The target was [ribosomal protein bS18]-alanine N-acetyltransferase from a Gammaproteobacteria bacterium.

Target sequence: MATAPLDVINVREINTSDIYDIYKIESSTYEYPWSLSIFRDCVEKGYDCFLATSGKNVIGYIISKITPLESHILNLTIRSDYRRLGVASNFLDFVINKAILSKSKSILLEAKISNHAAKNLYIKFGFRIIGLRKDYYRVLNGREDAIIFKKFLD

Starting minibinder: MAAPKMSEEDKKRKIELRKRLLEIVDEAIESPSDELWREADAVVDEMYEIARASGIDARAGFGFRI

The two are predicted to dock like this:
Amino acid sequence: MATAPLDVINVREINTSDIYDIYKIESSTYEYPWSLSIFRDCVEKGYDCFLATSGKNVIGYIISKITPLESHILNLTIRSDYRRLGVASNFLDFVINKAILSKSKSILLEAKISNHAAKNLYIKFGFRIIGLRKDYYRVLNGREDAIIFKKFLD
Amino acid sequence: MAAPKMSEEDKKRKIELRKRLLEIVDEAIESPSDELWREADAVVDEMYEIARASGIDARAGFGFRI
């Protein structure tokens, strides 16, 4: 922040009334955002859905599906003007700990190859690269390739 | 030869769809309605259809995003 420390950062469960504020971030952040219905479905199906606020402002969210065998981080988004405050790290710590308590064997996620900050963050948290989406890369010959990351929880 | 990519007509349509999506979201936050949100979903669906037709793998249900 340019002038003063941010308000207290709070993390809490997403409820259905939050999805509109989340969707404003999603739709303005990504070239290909999720639909609103996907967020609604995740919340209603009881996925592990959390958001962070600074004061009354939603600044980030994490959507995961934590299961006893294999957990997935499906969406981890921090508003660009609130990055480098440790929010993504706190979300990862939370999900990793919850996955361990739920007896997951691993956590999977994808990141765009061009997203160097995400790659560095995941490697720092012990995720390993296990694959690429080669067919996507070869067809497009562009920067939309995805890296598949996996963290083993044994 | 350049890599396969979206046609100029499809590029223009995608830009209009994204602009429309952001307008719908701003309106729906001010005056929520089920109709506006259904329209937003339809706009997103069309954006993904254009991407698929162009060979672009748009990750609707996956991906880490910062």
């Amino acid at each position: 922040m340019a002038t003063a420390p941010l308000d207290v950062i709070n993390v809490r469960e997403i409820n259905t009334s939050d999805i509109y504020d989340i969707y404003k971030i999603e739709s303005s952040t990504y070239e290909y955002p999720w639909s609103l219905s996907i967020f609604r479905d995740c919340v209603e199906k009881g996925y592990d859905c959390f958001l962070a606020t600074s004061g009354k402002n939603v600044i980030g969210y994490i959507i995961s599906k934590i299961t006893p065998l294999e957990s997935h981080i499906l969406n981890l988004t921090i508003r660009s003007d609130y990055r480098r405050l440790g929010v993504a790290s706190n979300f990862l710590d939370f999900v990793i700990n919850k996955a361990i308590l739920s007896k997951s064997k691993s956590i999977l996620l994808e990141a765009k190859i061009s997203n160097h900050a995400a790659k560095n963050l995941y490697i720092k948290f012990g995720f390993r690269i296990i694959g690429l989406r080669k067919d996507y890369y070869r067809v497009l010959n562009g920067r939309e390739d995805a890296i598949i990351f996996k963290k083993f929880l044994d | 030869m350049a890599a396969p990519k979206m046609s100029e007509e499809d590029k223009k349509r995608k830009i209009e769809l994204r602009k429309r999506l952001l307008e719908i979201v701003d309106e729906a936050i001010e005056s929520p309605s089920d109709e506006l949100w259904r329209e937003a979903d339809a706009v997103v669906d069309e954006m993904y259809e254009i991407a698929r037709a162009s060979g672009i793998d748009a990750r609707a249900g996956f991906g880490f995003r910062i």

However plausible they seem, the structures and binding effects described here were all predicted, and none was measured.

Mutating the binder's arginine 18 to glutamate was expected to weaken the complex severely. From the first helix, Arg18 had hydrogen-bonded to the target backbone at Ser27 and Tyr30, whereas the mutant could not be placed with confidence. A carboxylate cannot donate to backbone carbonyls, which probably explained the loss. The starting design remained the incumbent.

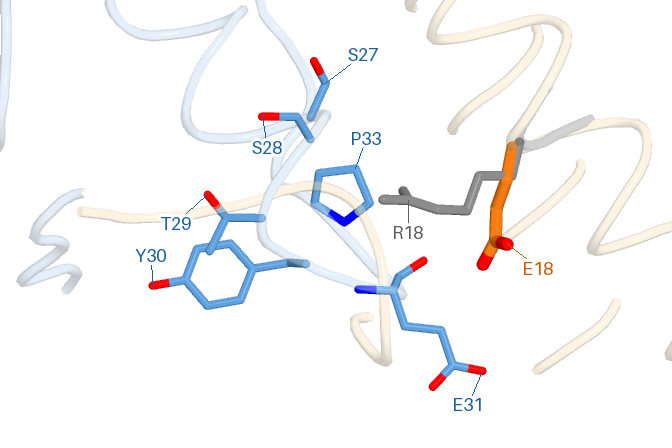
Arginine 18 to glutamate, overlaid on the earlier pose near target Ser27 and Tyr30, with the old side chain gray, the new one orange and target residues blue. Throughout, dashed lines are the polar contacts of just the one model drawn; only those that persist from model to model count as bonds in the text.

The design bearing methionine 47 to tyrosine and arginine 65 to lysine fell far short of the incumbent in predicted binding. Met47 had only grazed target Glu31 and Tyr32, but Arg65, in the binder's C-terminal loop, had made a salt bridge to Glu26 and a hydrogen bond to the Tyr32 backbone. Lysine's shorter reach or tyrosine's bulk could have been responsible; no reliable pose emerged to say which.

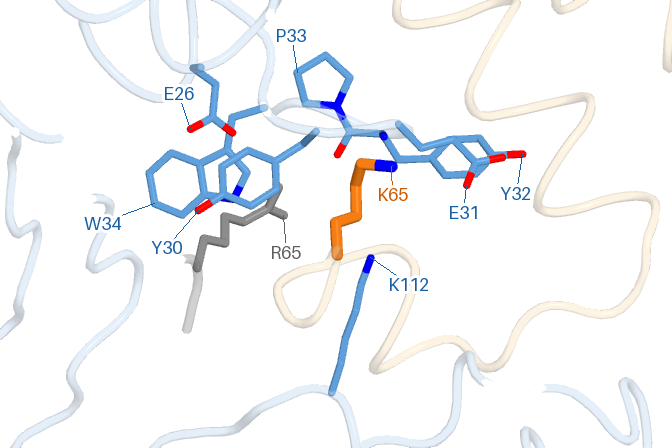
Arginine 65 to lysine, overlaid on the earlier pose near target Glu26, Tyr30 and Tyr32.

Phenylalanine 62 to histidine improved predicted binding, and this design became the incumbent. Phe62, in the same loop, had merely brushed target Trp34 and Leu74. His62 lay against Tyr30, Pro33 and Trp34 and hydrogen-bonded to Glu26 and the Tyr32 backbone, replacing Arg65 as their polar partner. Binder Gly63 and Phe64 also gained backbone hydrogen bonds, to target Leu76 and to Tyr30 and Asn115 respectively. The site seemed to suit a ring that could both pack and hydrogen-bond.

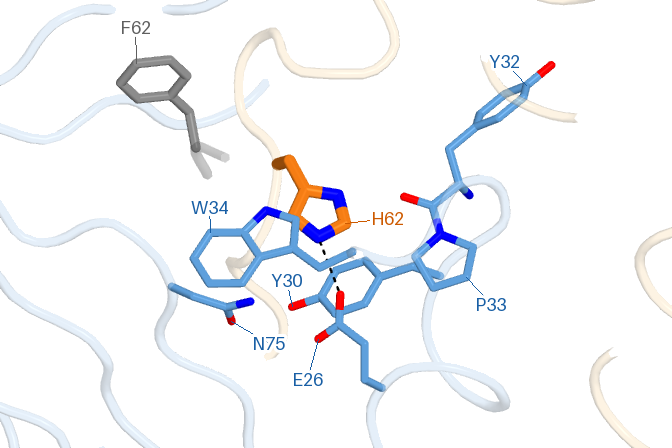
Phenylalanine 62 to histidine, shown in the new pose among target Glu26, Tyr30, Tyr32, Pro33 and Trp34.

With arginine 18 to glutamine and tyrosine 48 to proline, predicted binding suffered badly, and no dependable pose was found. Glutamine shortened and neutralized the side chain that had reached the target backbone at Ser27 and Tyr30. Proline removed a ring that had packed and hydrogen-bonded at target Tyr32 and Pro33, and it may have disrupted the binder's second helix. Either could have sufficed.

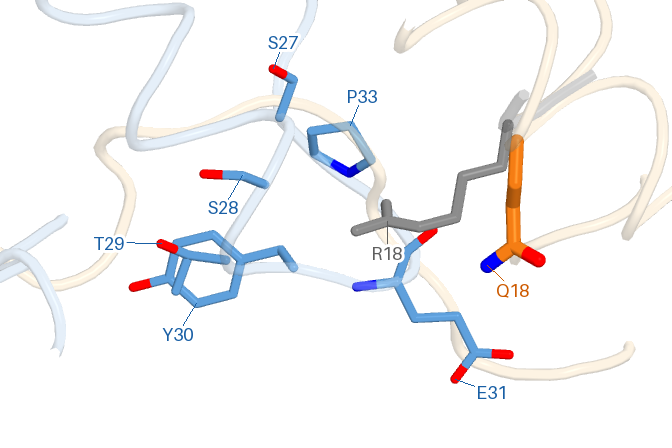
Arginine 18 to glutamine, overlaid on the earlier pose near target Ser27 and Tyr30.

Methionine 47 to phenylalanine with glycine 55 to asparagine made the binder, as modelled, far less potent than the incumbent. Met47 had only skirted target Glu31 and Tyr32, and Gly55 had no consistent partner, so their contacts did not explain why the pose became uncertain. The trouble may have lain in the binder's own helix packing or loop geometry.

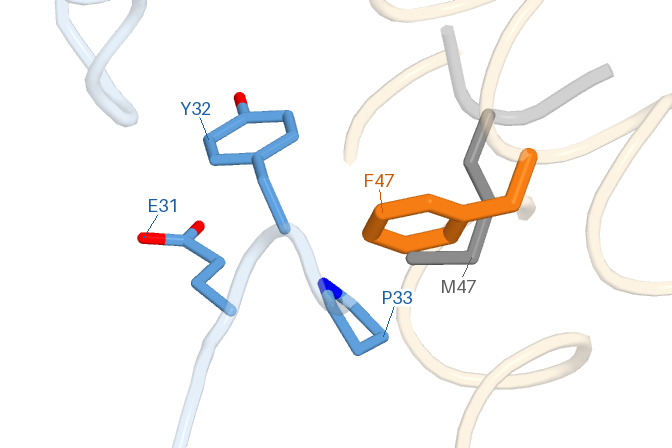
Methionine 47 to phenylalanine, near target Glu31, Tyr32 and Pro33.

Leucine 21 to glutamate was expected to destabilize the complex greatly. Leu21, on the first helix, had rested against target Ser27, and the mutant found no convincing placement. Burying a charge where a hydrocarbon side chain had been shielded from water was the likely cost.

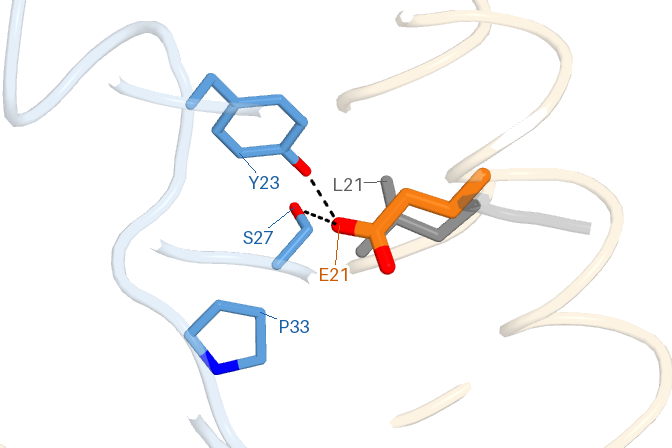
Leucine 21 to glutamate, near target Tyr23, Ser27 and Pro33.

The binder carrying valine 44 to leucine was predicted to bind much worse than the incumbent. Val44, on the second helix, had packed against target Ser35, and leucine reached Pro33 as well. However, binder Lys14 and Leu21 lost their packing on target Tyr32 and Ser27, and binder Asp41 lost its hydrogen bond to the Leu36 backbone. The longer side chain apparently pried the neighboring surfaces apart.

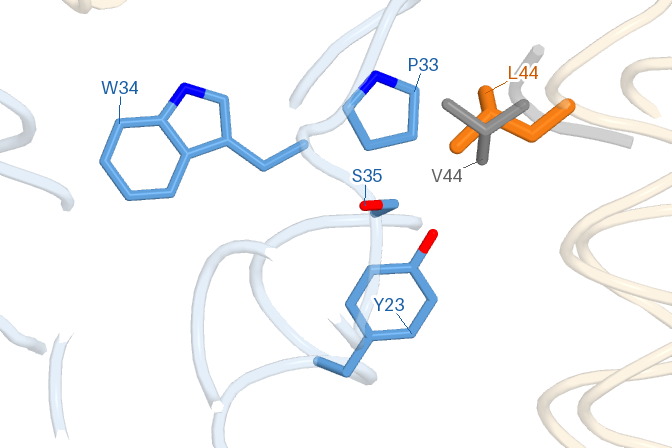
Valine 44 to leucine, beside target Pro33, Trp34 and Ser35.

Isoleucine 66 to valine had essentially no effect on predicted binding, and the incumbent stood. The binder's terminal residue occupied a hydrophobic pocket formed by target Leu76, Ile78, Ala88, Ala118 and Leu121. Valine kept these contacts and touched Ala117 too, suggesting that either branched side chain filled the pocket adequately.

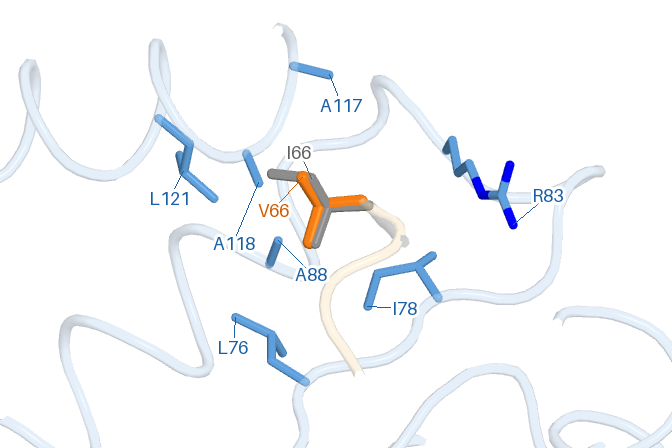
Isoleucine 66 to valine, among target Leu76, Ile78, Ala88, Ala118 and Leu121.

As for aspartate 41 to serine with arginine 59 to leucine, computed binding dropped sharply. Asp41 had tied the second helix to the target backbone at Leu36 and Ser37 and to the Ser37 side chain, while Arg59 had made only glancing contacts. The mutant adopted a different pose, with Ser41 hydrogen-bonded to target Lys119 and Leu59 against Glu31. Losing the carboxylate anchor was a plausible cause, though it was not tested alone.

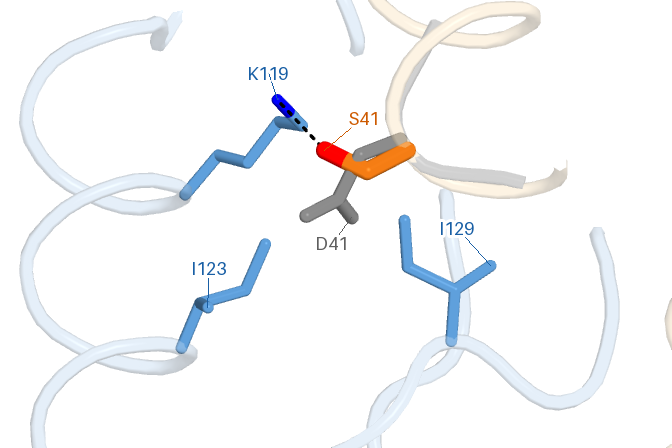
Aspartate 41 to serine, shown in the new pose near target Lys119, Ile123 and Ile129.

Tryptophan 37 to phenylalanine gave a binder predicted to be more potent, and it took over as the incumbent, keeping His62. Trp37, on the second helix, had packed against target Ile19, Tyr20, Leu36 and Arg40. Phe37 kept Leu36 and Arg40, gave up Ile19 and Tyr20, and picked up Ser37. The smaller ring may have seated more comfortably, although the contacts alone did not account for the gain.

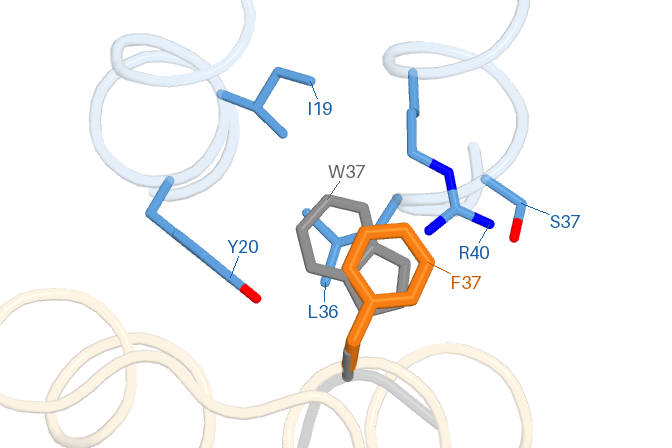
Tryptophan 37 to phenylalanine, among target Ile19, Tyr20, Leu36, Ser37 and Arg40.

Aspartate 34 to glutamate was expected to leave the complex about as stable as before, and it was not adopted. Asp34, early in the second helix, had no lasting contact, whereas the longer glutamate formed a salt bridge with target Arg40. An ion pair at the edge of an interface competes with water, which may be why it added so little.

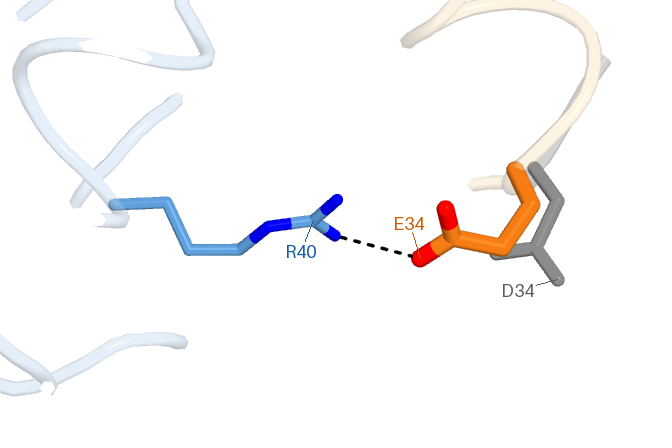
Aspartate 34 to glutamate, beside target Arg40.

The design with aspartate 57 to asparagine performed like the incumbent in the predictions and was set aside. Both side chains, in the loop after the second helix, only brushed target Asp135, although binder Gly63 gained a backbone hydrogen bond to target Tyr30. The charge at this position seemed to matter little.

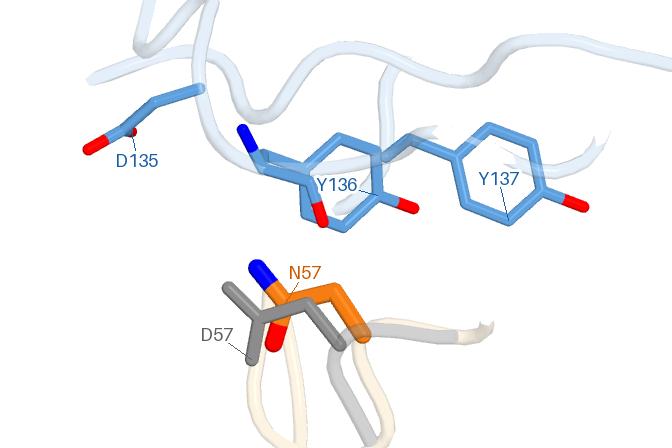
Aspartate 57 to asparagine, near target Asp135, Tyr136 and Tyr137.

Aspartate 26 to asparagine together with proline 32 to valine greatly weakened predicted binding, leaving no trustworthy pose. Asp26 had formed a salt bridge with target Lys24, which a neutral amide could not preserve. Pro32 had lain against target Tyr20 and probably stiffened the turn between the binder's helices. Their contributions could not be separated.

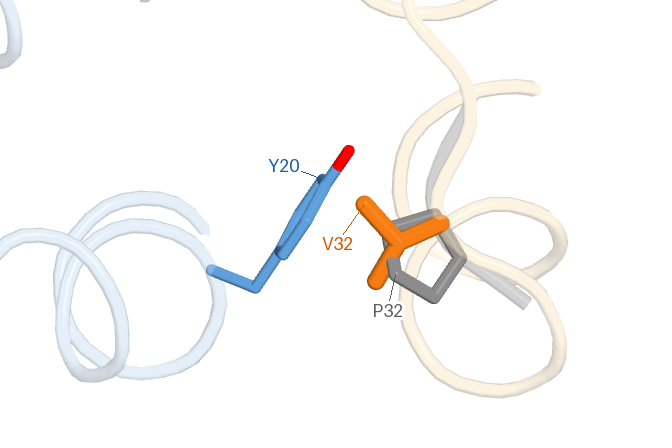
Proline 32 to valine, beside target Tyr20.

With phenylalanine 64 to leucine and isoleucine 66 to valine, modelled binding was about the same, so the incumbent stayed. Leu64 retained the backbone hydrogen bonds to target Tyr30 and Asn115 and the packing on Leu76, Glu110 and Tyr122. It lost Ile73, Leu74 and Leu109 but gained Ala111, while Val66 stayed in its pocket. An aromatic ring therefore appeared dispensable at position 64, given a hydrophobic replacement.

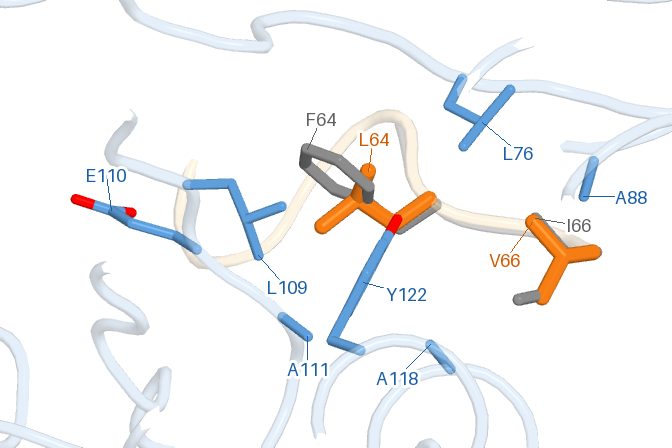
Phenylalanine 64 to leucine and isoleucine 66 to valine, among target Leu76, Ala88, Glu110, Ala118 and Tyr122.

Arginine 18 to lysine with alanine 58 to proline raised the binder's predicted potency, and both mutations joined His62 and Phe37 in a new incumbent. Lys18 still hydrogen-bonded to the target backbone at Ser27 and Tyr30, though not at Ser28, and Pro58 packed on target Tyr32 as alanine had. Binder Tyr48 lost its hydrogen bond to the Tyr32 backbone. The contacts thus offered no clear explanation; proline may have preorganized the loop, but neither mutation could be credited alone.

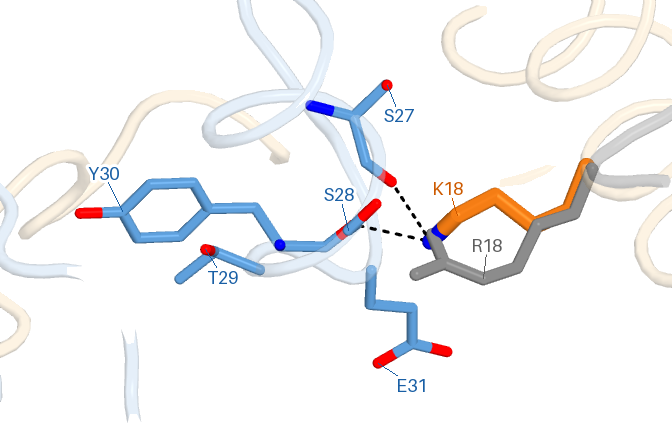
Arginine 18 to lysine, near target Ser27, Ser28 and Tyr30.

Alanine 28 to glycine was expected to weaken the complex. The alanine methyl, late in the first helix, had packed against target Tyr20, which glycine scarcely reached. Some contacts appeared elsewhere, but binder Tyr48 lost its packing on target Pro33, and binder Gly63 and Phe64 lost backbone hydrogen bonds to Leu76 and Tyr30. Glycine probably both loosened the helix and left a small gap.

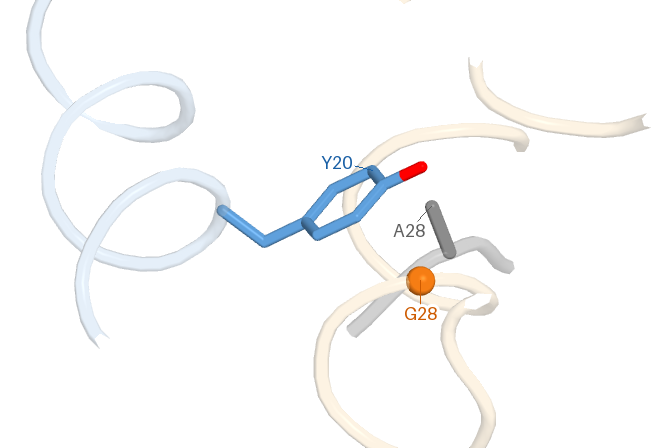
Alanine 28 to glycine, beside target Tyr20.

The binder bearing valine 25 to leucine trailed the incumbent by a wide margin in predicted binding. Val25 had sat against target Tyr23 and Lys24, and leucine extended to Tyr20. Other packing was gained nearby, but binder Leu21 and Leu22 came away from target Ser27, and Lys18 lost its hydrogen bond to the Tyr30 backbone. As at position 44, extra bulk seemed to displace the helix.

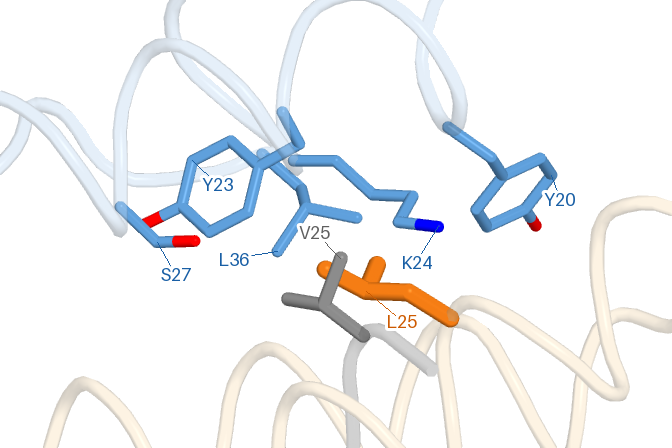
Valine 25 to leucine, among target Tyr20, Tyr23, Lys24 and Ser27.

Lysine 18 to leucine weakened predicted binding. Leucine could not replace the hydrogen bonds to the target backbone at Ser27 and Tyr30, and made only slight contact with Ser27. Binder Lys14 also lost its hydrogen bond to target Tyr32, and Tyr48 its packing on Pro33. The loss was milder than with glutamate in the starting design, consistent with a site that preferred a positive donor and tolerated a negative charge least.

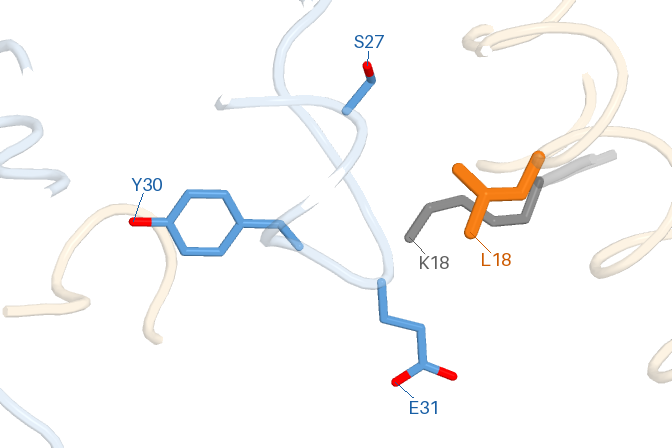
Lysine 18 to leucine, near target Ser27, Tyr30 and Glu31.

The best design overall combined phenylalanine 62 to histidine, tryptophan 37 to phenylalanine, arginine 18 to lysine and alanine 58 to proline. It was predicted to bind far better than the starting binder, with a confidently modelled interface.

Final sequence: MAAPKMSEEDKKRKIELKKRLLEIVDEAIESPSDELFREADAVVDEMYEIARASGIDPRAGHGFRI

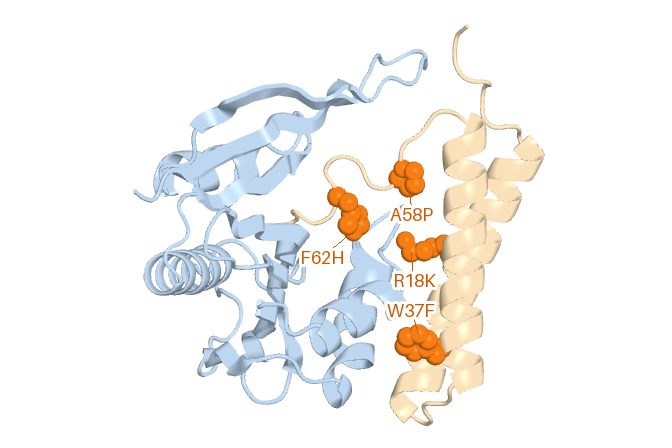
The final complex, with the target pale blue, the binder pale orange and the side chains that differ from the start as orange spheres.

On the binder's helices, the predictions favored a long, positive donor at position 18 for the target backbone at Ser27 and Tyr30, leucine at 21 against Ser27, compact valines at 25 and 44, alanine at 28 against Tyr20, and phenylalanine over tryptophan at 37. Binder Asp26, Pro32, Asp41 and Tyr48 also looked worth keeping, although each was changed only alongside another residue.

In the C-terminal loop, the predictions favored histidine at 62, pairing with target Glu26 while packing on Tyr30, Pro33 and Trp34. Backbone hydrogen bonds from binder residues 63 to 65 held that loop in place, and hydrophobic side chains at 64 and 66 filled pockets around target Leu76, with some latitude in size. Proline at 58 was favored in combination with Lys18, while the mutations at 34 and 57 made little difference. The changes to avoid, by these predictions, were a negative charge at 18 or 21, a nonpolar side chain at 18, glycine at 28, and extra bulk at 25 or 44, where new contacts came at the expense of established ones.